# Nanobody replacements at the helical surface of a DUF1878 protein

The surface covered by this nanobody consisted mostly of helices and adjoining loops, with aromatic and aliphatic side chains lying among charged ones. It belonged to a DUF1878 family protein from Bacillaceae. All structures and binding outcomes described here were computed, not measured.

Target sequence: MDINEVMKRMNKLEYHQKLLLKVIENRNLEFFKLIVEKSLTEREVKDFFRLCEELSMELEEQKAEGFVYFHPLYNKFKYGLHKNLEPKEVVQACLAQGLFSSLMSEFVKYP

Starting nanobody: QVQLVESGGGLVQAGGSLRLSCAASGFTSRIVNRAWYRQAPGKEREWVAAIEALTGSTRYADSVKGRFTISRDNAKNTVYLQMNSLKPEDTAVYYCNVLSLSDTGGPDLYWGQGTQVTVSA

Predicted starting complex, target first:
């Protein structure tokens, strides 16, 4: 099997993967769709959840102390995020799937 | 053994109310998020409401904002969906959903079997 035939098979697989992702869009699992699209592993998703849980706790503590400005927390999120994930895209996907709603509702406010 | 048991569905006239319950049992992993989804005949399953385990924060789909309220009773490990001002378009099977996270693996999704809600004109 030559390299041209391998490339054709890979292009077909990528096209079919894109079509399958569109089929599952009807389930409104926007965060998991993003995870598949960006090819994150199970461990990388677990790491993302731990980051968001840590930041959610910090957010609640800062709110209890009277803070109303959370851009430093958003910076921690951006720089702790997996390289394949774009911060604004992740924030929207989480909100659409109802994940980390308190945290992401604050983060959506910052550029 | 993990179980999610929905209850509270039924027939109701438009403008009426129903309260759905979802009791969770058998979870040894940490529950991260609890949600309600619904699926009408011939349509996509859609997210309706969610509540974060850590913060108690709630979120709603635009189509149900102001009419539906998700709440929880941690002592009973149960979440509720109070549905007010029901419309015929709310007719669907409603599914309870749990997202959990174990110490050794990534997040897992669990679904209940669903409870039918029918809203007549």
């Amino acid at each position: 099997m030559d390299i041209n035939e391998v490339m054709k098979r890979m292009n077909k697989l990528e096209y079919h993967q894109k079509l399958l992702l569109k089929v599952i869009e009807n389930r409104n699992l926007e965060f998991f769709k993003l995870i598949v699209e960006k090819s994150l592993t199970e461990r990388e998703v677990k790491d993302f959840f731990r980051l968001c849980e840590e930041l959610s706790m910090e957010l609640e503590e800062q709110k209890a102390e009277g803070f109303v400005y959370f851009h430093p927390l958003y910076n921690k999120f951006k720089y702790g995020l997996h390289k394949n994930l774009e911060p604004k895209e992740v924030v929207q996907a989480c909100l659409a799937q109802g994940l980390f709603s308190s945290l992401m509702s604050e983060f959506v406010k910052y550029p | 053994q993990v179980q999610l048991v929905e209850s509270g569905g039924g027939l109701v006239q438009a403008g009426g109310s129903l309260r759905l319950s979802c009791a969770a049992s058998g979870f040894t992993s940490r529950i991260v998020n609890r949600a309600w989804y619904r699926q009408a005949p011939g349509k996509e399953r859609e997210w309706v409401a969610a509540i974060e385990a850590l913060t108690g924060s709630t979120r709603y789909a635009d189509s149900v904002k102001g009419r539906f309220t998700i709440s929880r009773d941690n002592a009973k490990n149960t979440v509720y969906l109070q549905m007010n001002s029901l419309k015929p378009e709310d007719t669907a099977v409603y599914y309870c959903n749990v997202l959990s996270l174990s110490d050794t693996g990534g997040p897992d999704l669990y679904w209940g079997q669903g409870t039918q809600v029918t809203v007549s004109a």

Numbering runs sequentially along each chain, without an antibody scheme, and residues belong to the binder unless labelled as the target's. At the start, V32 in CDR1 and L99 and P107 in CDR3 gathered around target F49, while R30 formed a salt bridge with target E53. In CDR2, E52 hydrogen-bonded to the backbone of target F100 and S101. Each candidate was made from, and compared with, the best design so far, called the parent sequence.

## 1. S57R+T104S+P107T

The binder was altered by S57R+T104S+P107T, and its predicted grip loosened. In the parent sequence, S57 in CDR2 had rested on target S102; in CDR3, T104 had grazed target K46 and P107 had covered target V45 and F49. The candidate could not be placed reliably. A polar threonine may have suited that hydrophobic patch poorly, but no replacement was tested alone.

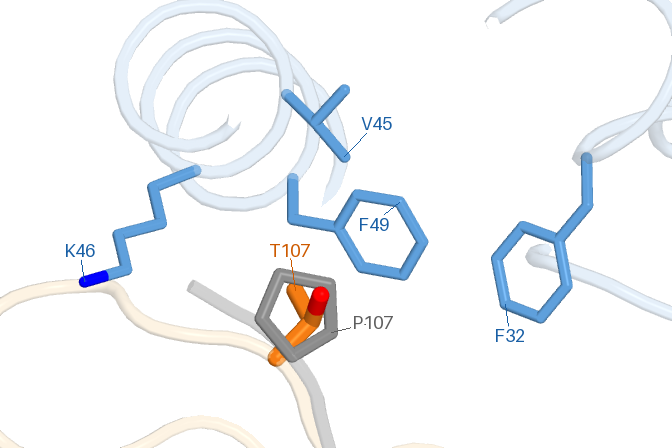
P107T is shown near target F32, V45, K46 and F49, with the old side chain gray, the new one orange and target residues blue. Only one of the repeated predictions is pictured each time, with dashes for its possible hydrogen bonds; the description keeps to bonds found in a majority of the models.

## 2. A50H+L54R+L101N

The A50H+L54R+L101N candidate was expected to bind about as well as the parent sequence, which was retained. In CDR2, H50 made fuller contact with target G98 than alanine had, while R54 kept leucine's contact with target M57 but not target E53. In CDR3, position 101 shifted from target K46 to F49. N33 also lost its packing against target L99, so gains and losses may have cancelled.

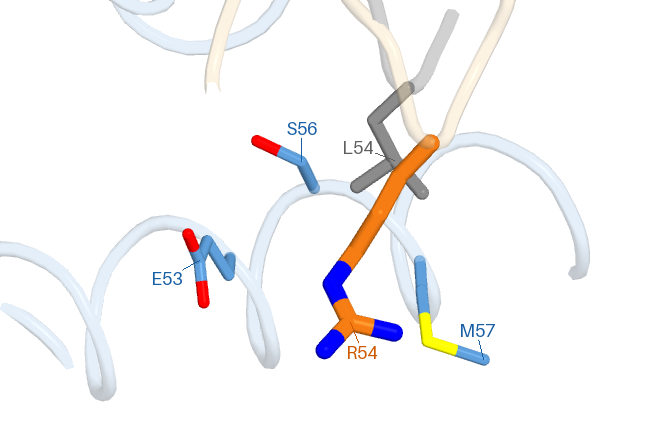
L54R is shown beside target E53, S56 and M57.

## 3. E52H

The E52H candidate was predicted to bind less tightly than the parent sequence. This CDR2 glutamate had lain against target F100 and bonded to the backbone of target F100 and S101; with histidine, no dependable binding arrangement emerged. A carboxylate is a good acceptor for backbone NH groups, and an imidazole ring probably could not reproduce its geometry.

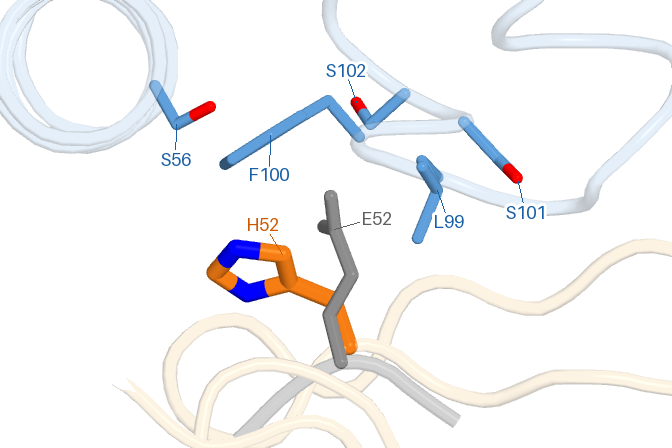
E52H is shown with target S56, L99, F100, S101 and S102.

## 4. N33S+T104Q

For N33S+T104Q, the model expected binding to hold. Shortening N33 in CDR1 reduced its packing on target L99 to a light touch, and Q104 in CDR3 skimmed target K46 as threonine had. Neither contact appeared decisive at this stage, and the replacements were not carried forward.

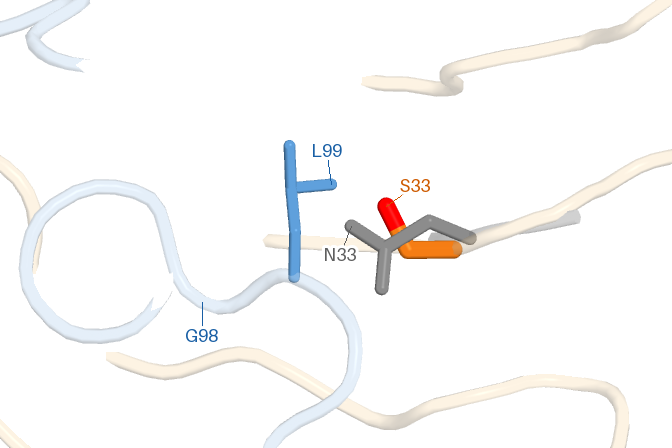
N33S is shown next to target G98 and L99.

## 5. V32E

When V32E was compared with the parent sequence, its predicted binding was worse. The CDR1 valine had sat against target F49, whereas the glutamate candidate had no reliable placement. A negative charge was probably costly beside an aromatic ring and near the acidic target E53.

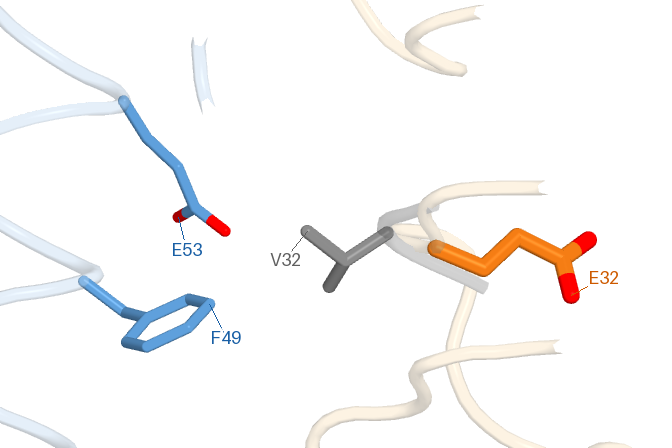
V32E is shown with target F49 and E53.

## 6. E52A+D103E

Against the parent sequence, E52A+D103E had a looser modelled hold, and its position on the target was uncertain. Alanine removed the carboxylate beside target F100 and S101, while D103E lengthened a CDR3 residue that had made a backbone hydrogen bond to target K46. Given candidate 3, losing E52 was the likelier cause, although D103E may have contributed.

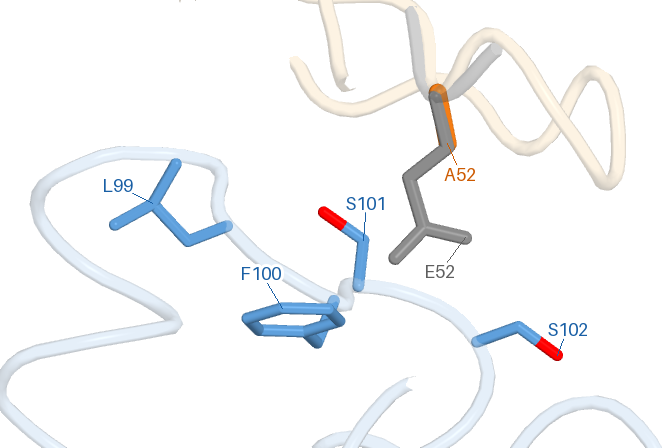
E52A is laid onto the earlier design's pose, beside target L99, F100, S101 and S102.

## 7. S102N+G105K

Introducing S102N+G105K left the predicted grip about as it was, and the parent sequence stayed. N102 gave up serine's backbone hydrogen bond to target K46. K105, like glycine, only brushed target E42 and K46, so a positive charge placed near a glutamate produced no salt bridge in this part of CDR3.

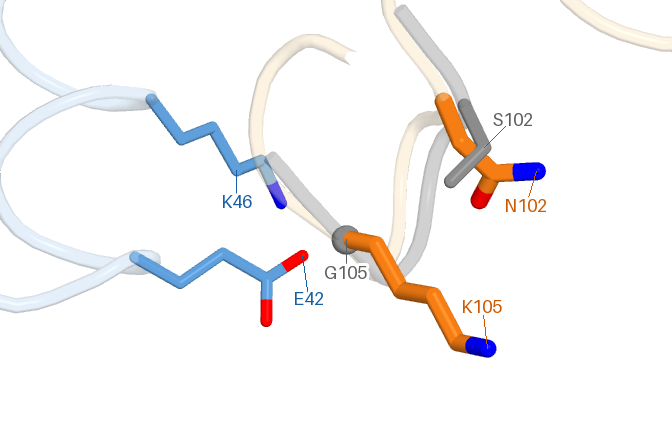
G105K and S102N are shown near target E42 and K46.

## 8. G106P

The G106P candidate was expected to bind less avidly than the parent sequence. G106 in CDR3 had made a backbone hydrogen bond to target E42, and the proline version yielded no trustworthy complex. Proline lacks a backbone NH and restricts loop shape, either of which could have mattered.

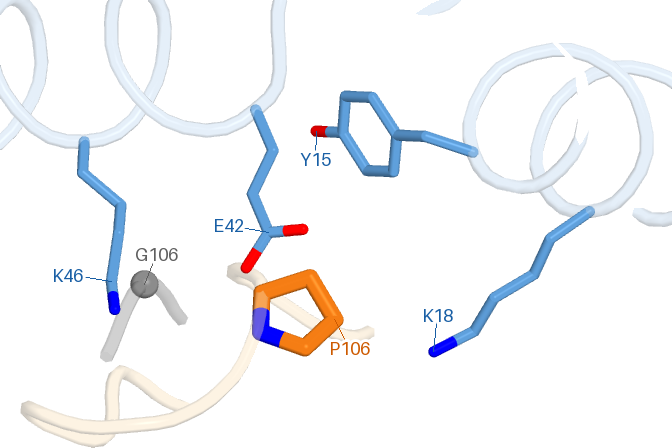
G106P is shown among target Y15, K18, E42 and K46.

## 9. S102G

The S102G candidate was computed to bind about as tightly as the parent sequence and was not adopted. The backbone hydrogen bond from this CDR3 position to target K46 survived, suggesting that the serine side chain had added little.

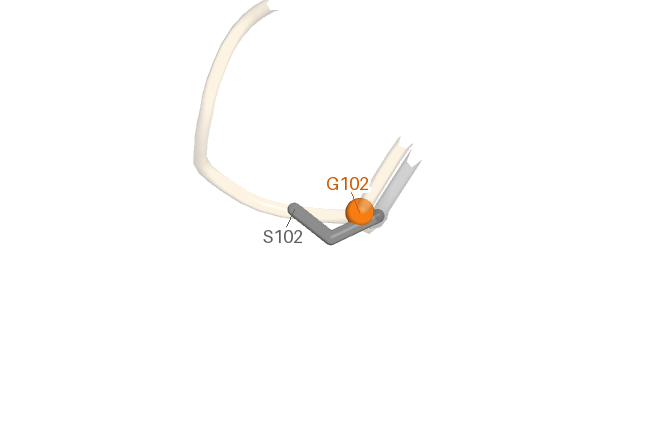
S102G is shown with no target residue close enough to be drawn.

## 10. P107L

For P107L, the model expected binding to rise. Leucine kept proline's contacts with target V45 and F49 and also reached target F32. Fuller coverage of this hydrophobic patch by CDR3 apparently outweighed the loss of backbone hydrogen bonds from S102 to target K46 and from G106 to target E42. This candidate became the parent sequence.

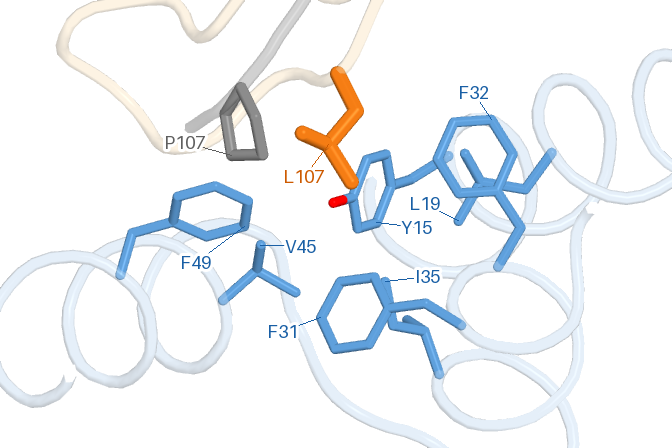
P107L is shown among target residues including F31, F32, V45 and F49.

## 11. A50S+T55V+L101I

A50S+T55V+L101I was set against the parent sequence, and its predicted binding was better. In CDR2, V55 settled against target E60, which threonine had only grazed, while position 50 had no consistent contact before or after. I101 in CDR3 stayed on target F49. Elsewhere, E52 gained a hydrogen bond to target S101, T104 bonded to target E42, and R59 left target L95. The benefit could not be assigned to one replacement, and all three were carried forward.

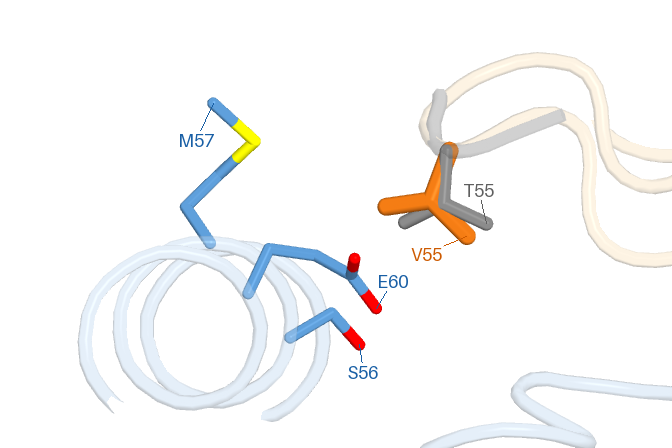
T55V is shown beside target S56, M57 and E60.

## 12. N33F+G105K+G106L

Relative to the parent sequence, N33F+G105K+G106L had a far looser modelled hold, with no credible placement. N33 had only lightly touched target G98 and L99, and both CDR3 glycines had skimmed target E42, so lost contacts explained little. Since G105K had been tolerated in candidate 7, bulk at position 33 or 106, or the removal of adjacent glycines, was a possible cause.

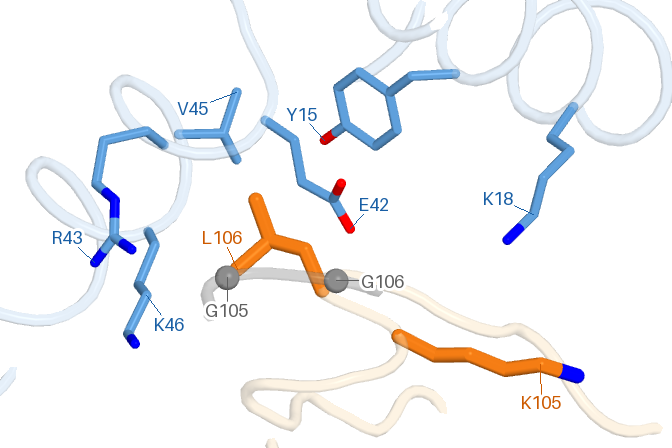
G106L and G105K are shown near target residues including Y15, E42, V45 and K46.

## 13. E52Q+L54Y+I101V

With E52Q+L54Y+I101V, the predicted grip loosened greatly, and the new contacts could not be established. Previously, E52 had bonded to target F100 and S101, L54 had lain on target E53 and M57, and I101 had met target F49. The result fitted a need for glutamate at position 52, though the larger tyrosine or shorter valine could have shared responsibility.

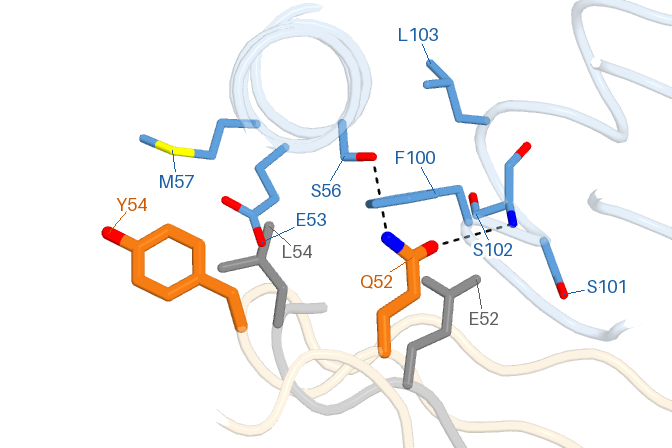
E52Q and L54Y are shown with target residues including E53, M57, F100 and S101.

## 14. V32Y

The V32Y candidate was expected to bind far less avidly than the parent sequence. Tyrosine kept valine's contact with target F49, reached target F100 and hydrogen-bonded to target E53. However, E52 lost packing and a hydrogen bond at target S101, and T104 lost its bond to target E42. The large ring may have gained local contacts by displacing other parts of the binder.

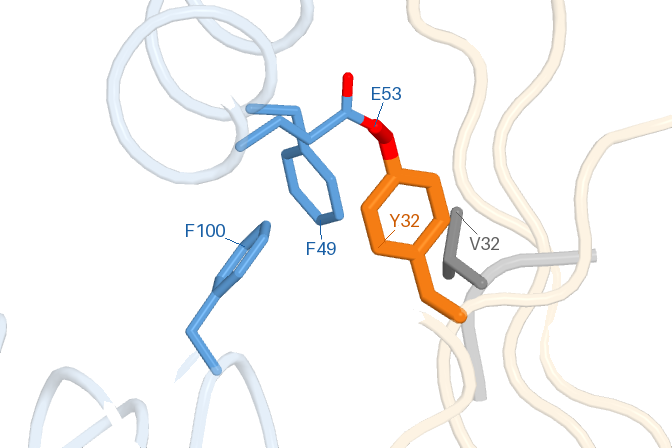
V32Y is shown with target F49, E53 and F100.

## 15. N33F

On its own, N33F was predicted to bind about as tightly as the parent sequence, which was kept. Phenylalanine pressed against target L99 where asparagine had made only glancing contact, but the binder's own L99 lost contact with that residue. This apparently even exchange suggested that the outcome of candidate 12 had depended on its CDR3 replacements.

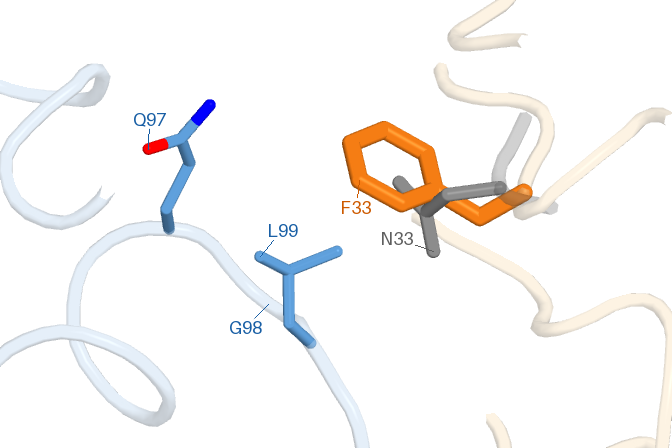
N33F is shown beside target Q97, G98 and L99.

## 16. L107F

For L107F, the model expected binding to stay level. Phenylalanine covered target F31, F32, V45 and F49 just as leucine had, so the patch seemed to accept either. N33 gained a hydrogen bond to the backbone of target G98, T104 lost its bond to target E42, and E52 took over from binder L99 in contacting target L99. Leucine was retained.

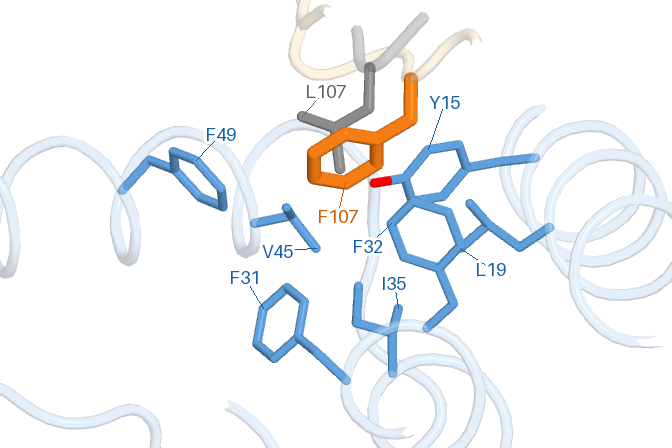
L107F is shown among target residues including F31, F32, V45 and F49.

## 17. R59G+G106A

When R59G+G106A was compared with the parent sequence, its predicted binding was far better. Removing the CDR2 arginine left little contact between position 59 and target S101, and A106 in CDR3 merely brushed target Y15 and E42.

The main gains lay elsewhere. N33 hydrogen-bonded to the backbone of target G98, framework Y37 bonded to that of target Q97, and framework R45 made a backbone hydrogen bond to target N28. Meanwhile, E52 lost some contact with target S101, and V55 left target E60. Shedding the long side chain may have let the framework seat more closely, although the replacements were not tested separately. Both entered the parent sequence.

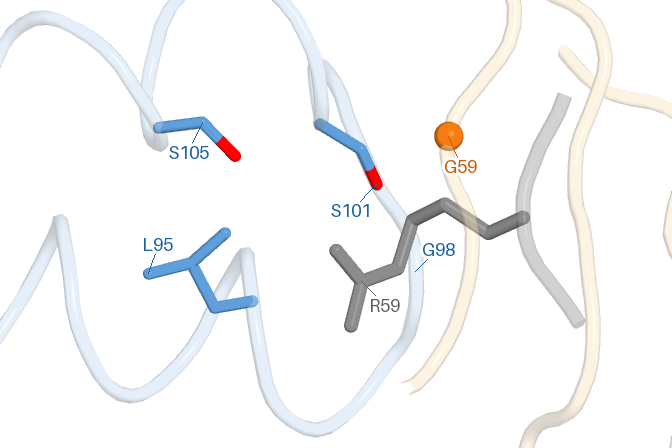
R59G is shown with target L95, G98, S101 and S105.

## 18. N33L+L107I

Judged against the parent sequence, N33L+L107I had a far looser predicted hold. L33 still touched target L99 but lacked asparagine's hydrogen bond to target G98, while I107 retained leucine's contacts with target F32, V45 and F49. Y37 lost its bond to target Q97, and binder L99 parted from target L99. N33 had tolerated replacement earlier and may have become important only once its hydrogen bond formed, but an effect of isoleucine's branching could not be excluded.

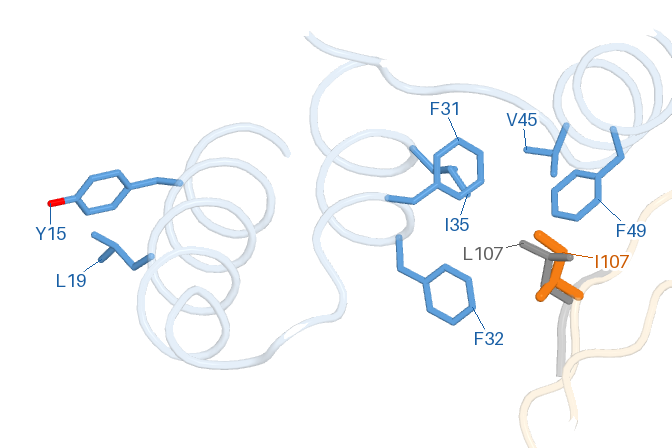
L107I is shown among target residues including F32, I35, V45 and F49.

## 19. G59V

The binder was altered by G59V, and its predicted grip loosened sharply. Valine restored packing on target S101, and V55 returned to target E60, but N33 lost its bond to target G98. This resembled the arrangement with arginine, supporting the inference that bulk at position 59 held the binder in a less favorable orientation.

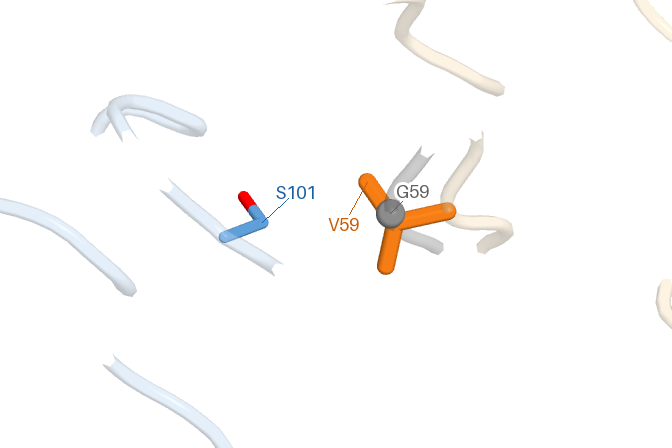
G59V is shown next to target S101.

## Resulting design

Candidate 17 was the best overall, carrying A50S+T55V+R59G+L101I+G106A+P107L. Its predicted binding was far better than that of the starting nanobody, and its interface was modelled with confidence.

Final sequence: QVQLVESGGGLVQAGGSLRLSCAASGFTSRIVNRAWYRQAPGKEREWVASIEALVGSTGYADSVKGRFTISRDNAKNTVYLQMNSLKPEDTAVYYCNVLSISDTGALDLYWGQGTQVTVSA

In the final complex, S50 also hydrogen-bonded to the backbone of target G98, V55 rested on target S56 and M57, and D108 formed a salt bridge with target K18.

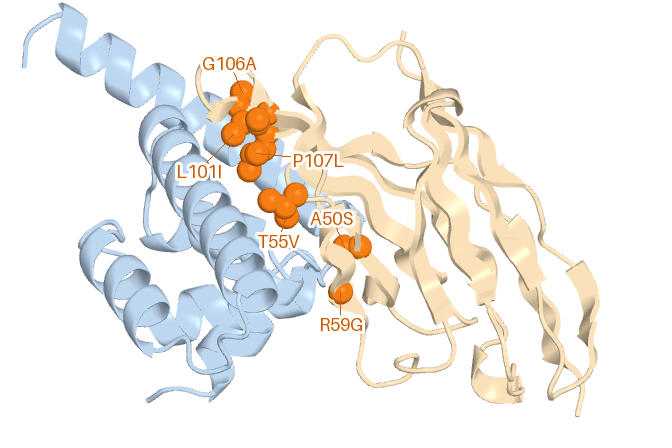
The whole final complex is shown with the target pale blue, the binder pale orange and side chains that differ from the start as orange spheres.

## What the predictions favored

The predictions favored hydrophobic coverage of target F32, V45 and F49, supplied by V32, L99, I101, L107 and L109. At position 107, leucine improved on proline, and phenylalanine did about as well as leucine. Position 32 was better served by compact valine than by glutamate or tyrosine.

Along target Q97 to S101, they favored polar partners for the backbone. The case was strongest for E52, since every candidate that replaced it fared worse, and N33, Y37 and S50 completed the final network. Glycine was preferred at position 59, apparently because it left room for that network to form.

Positions 102 and 104 tolerated some variation. The changes to avoid were removing E52, adding charge or bulk at position 32, restoring bulk at 59, combining N33L with L107I, and placing proline, or possibly leucine, at 106. Extra local contacts did not improve predicted binding at positions 32 and 59, where they came with the loss of hydrogen bonds elsewhere.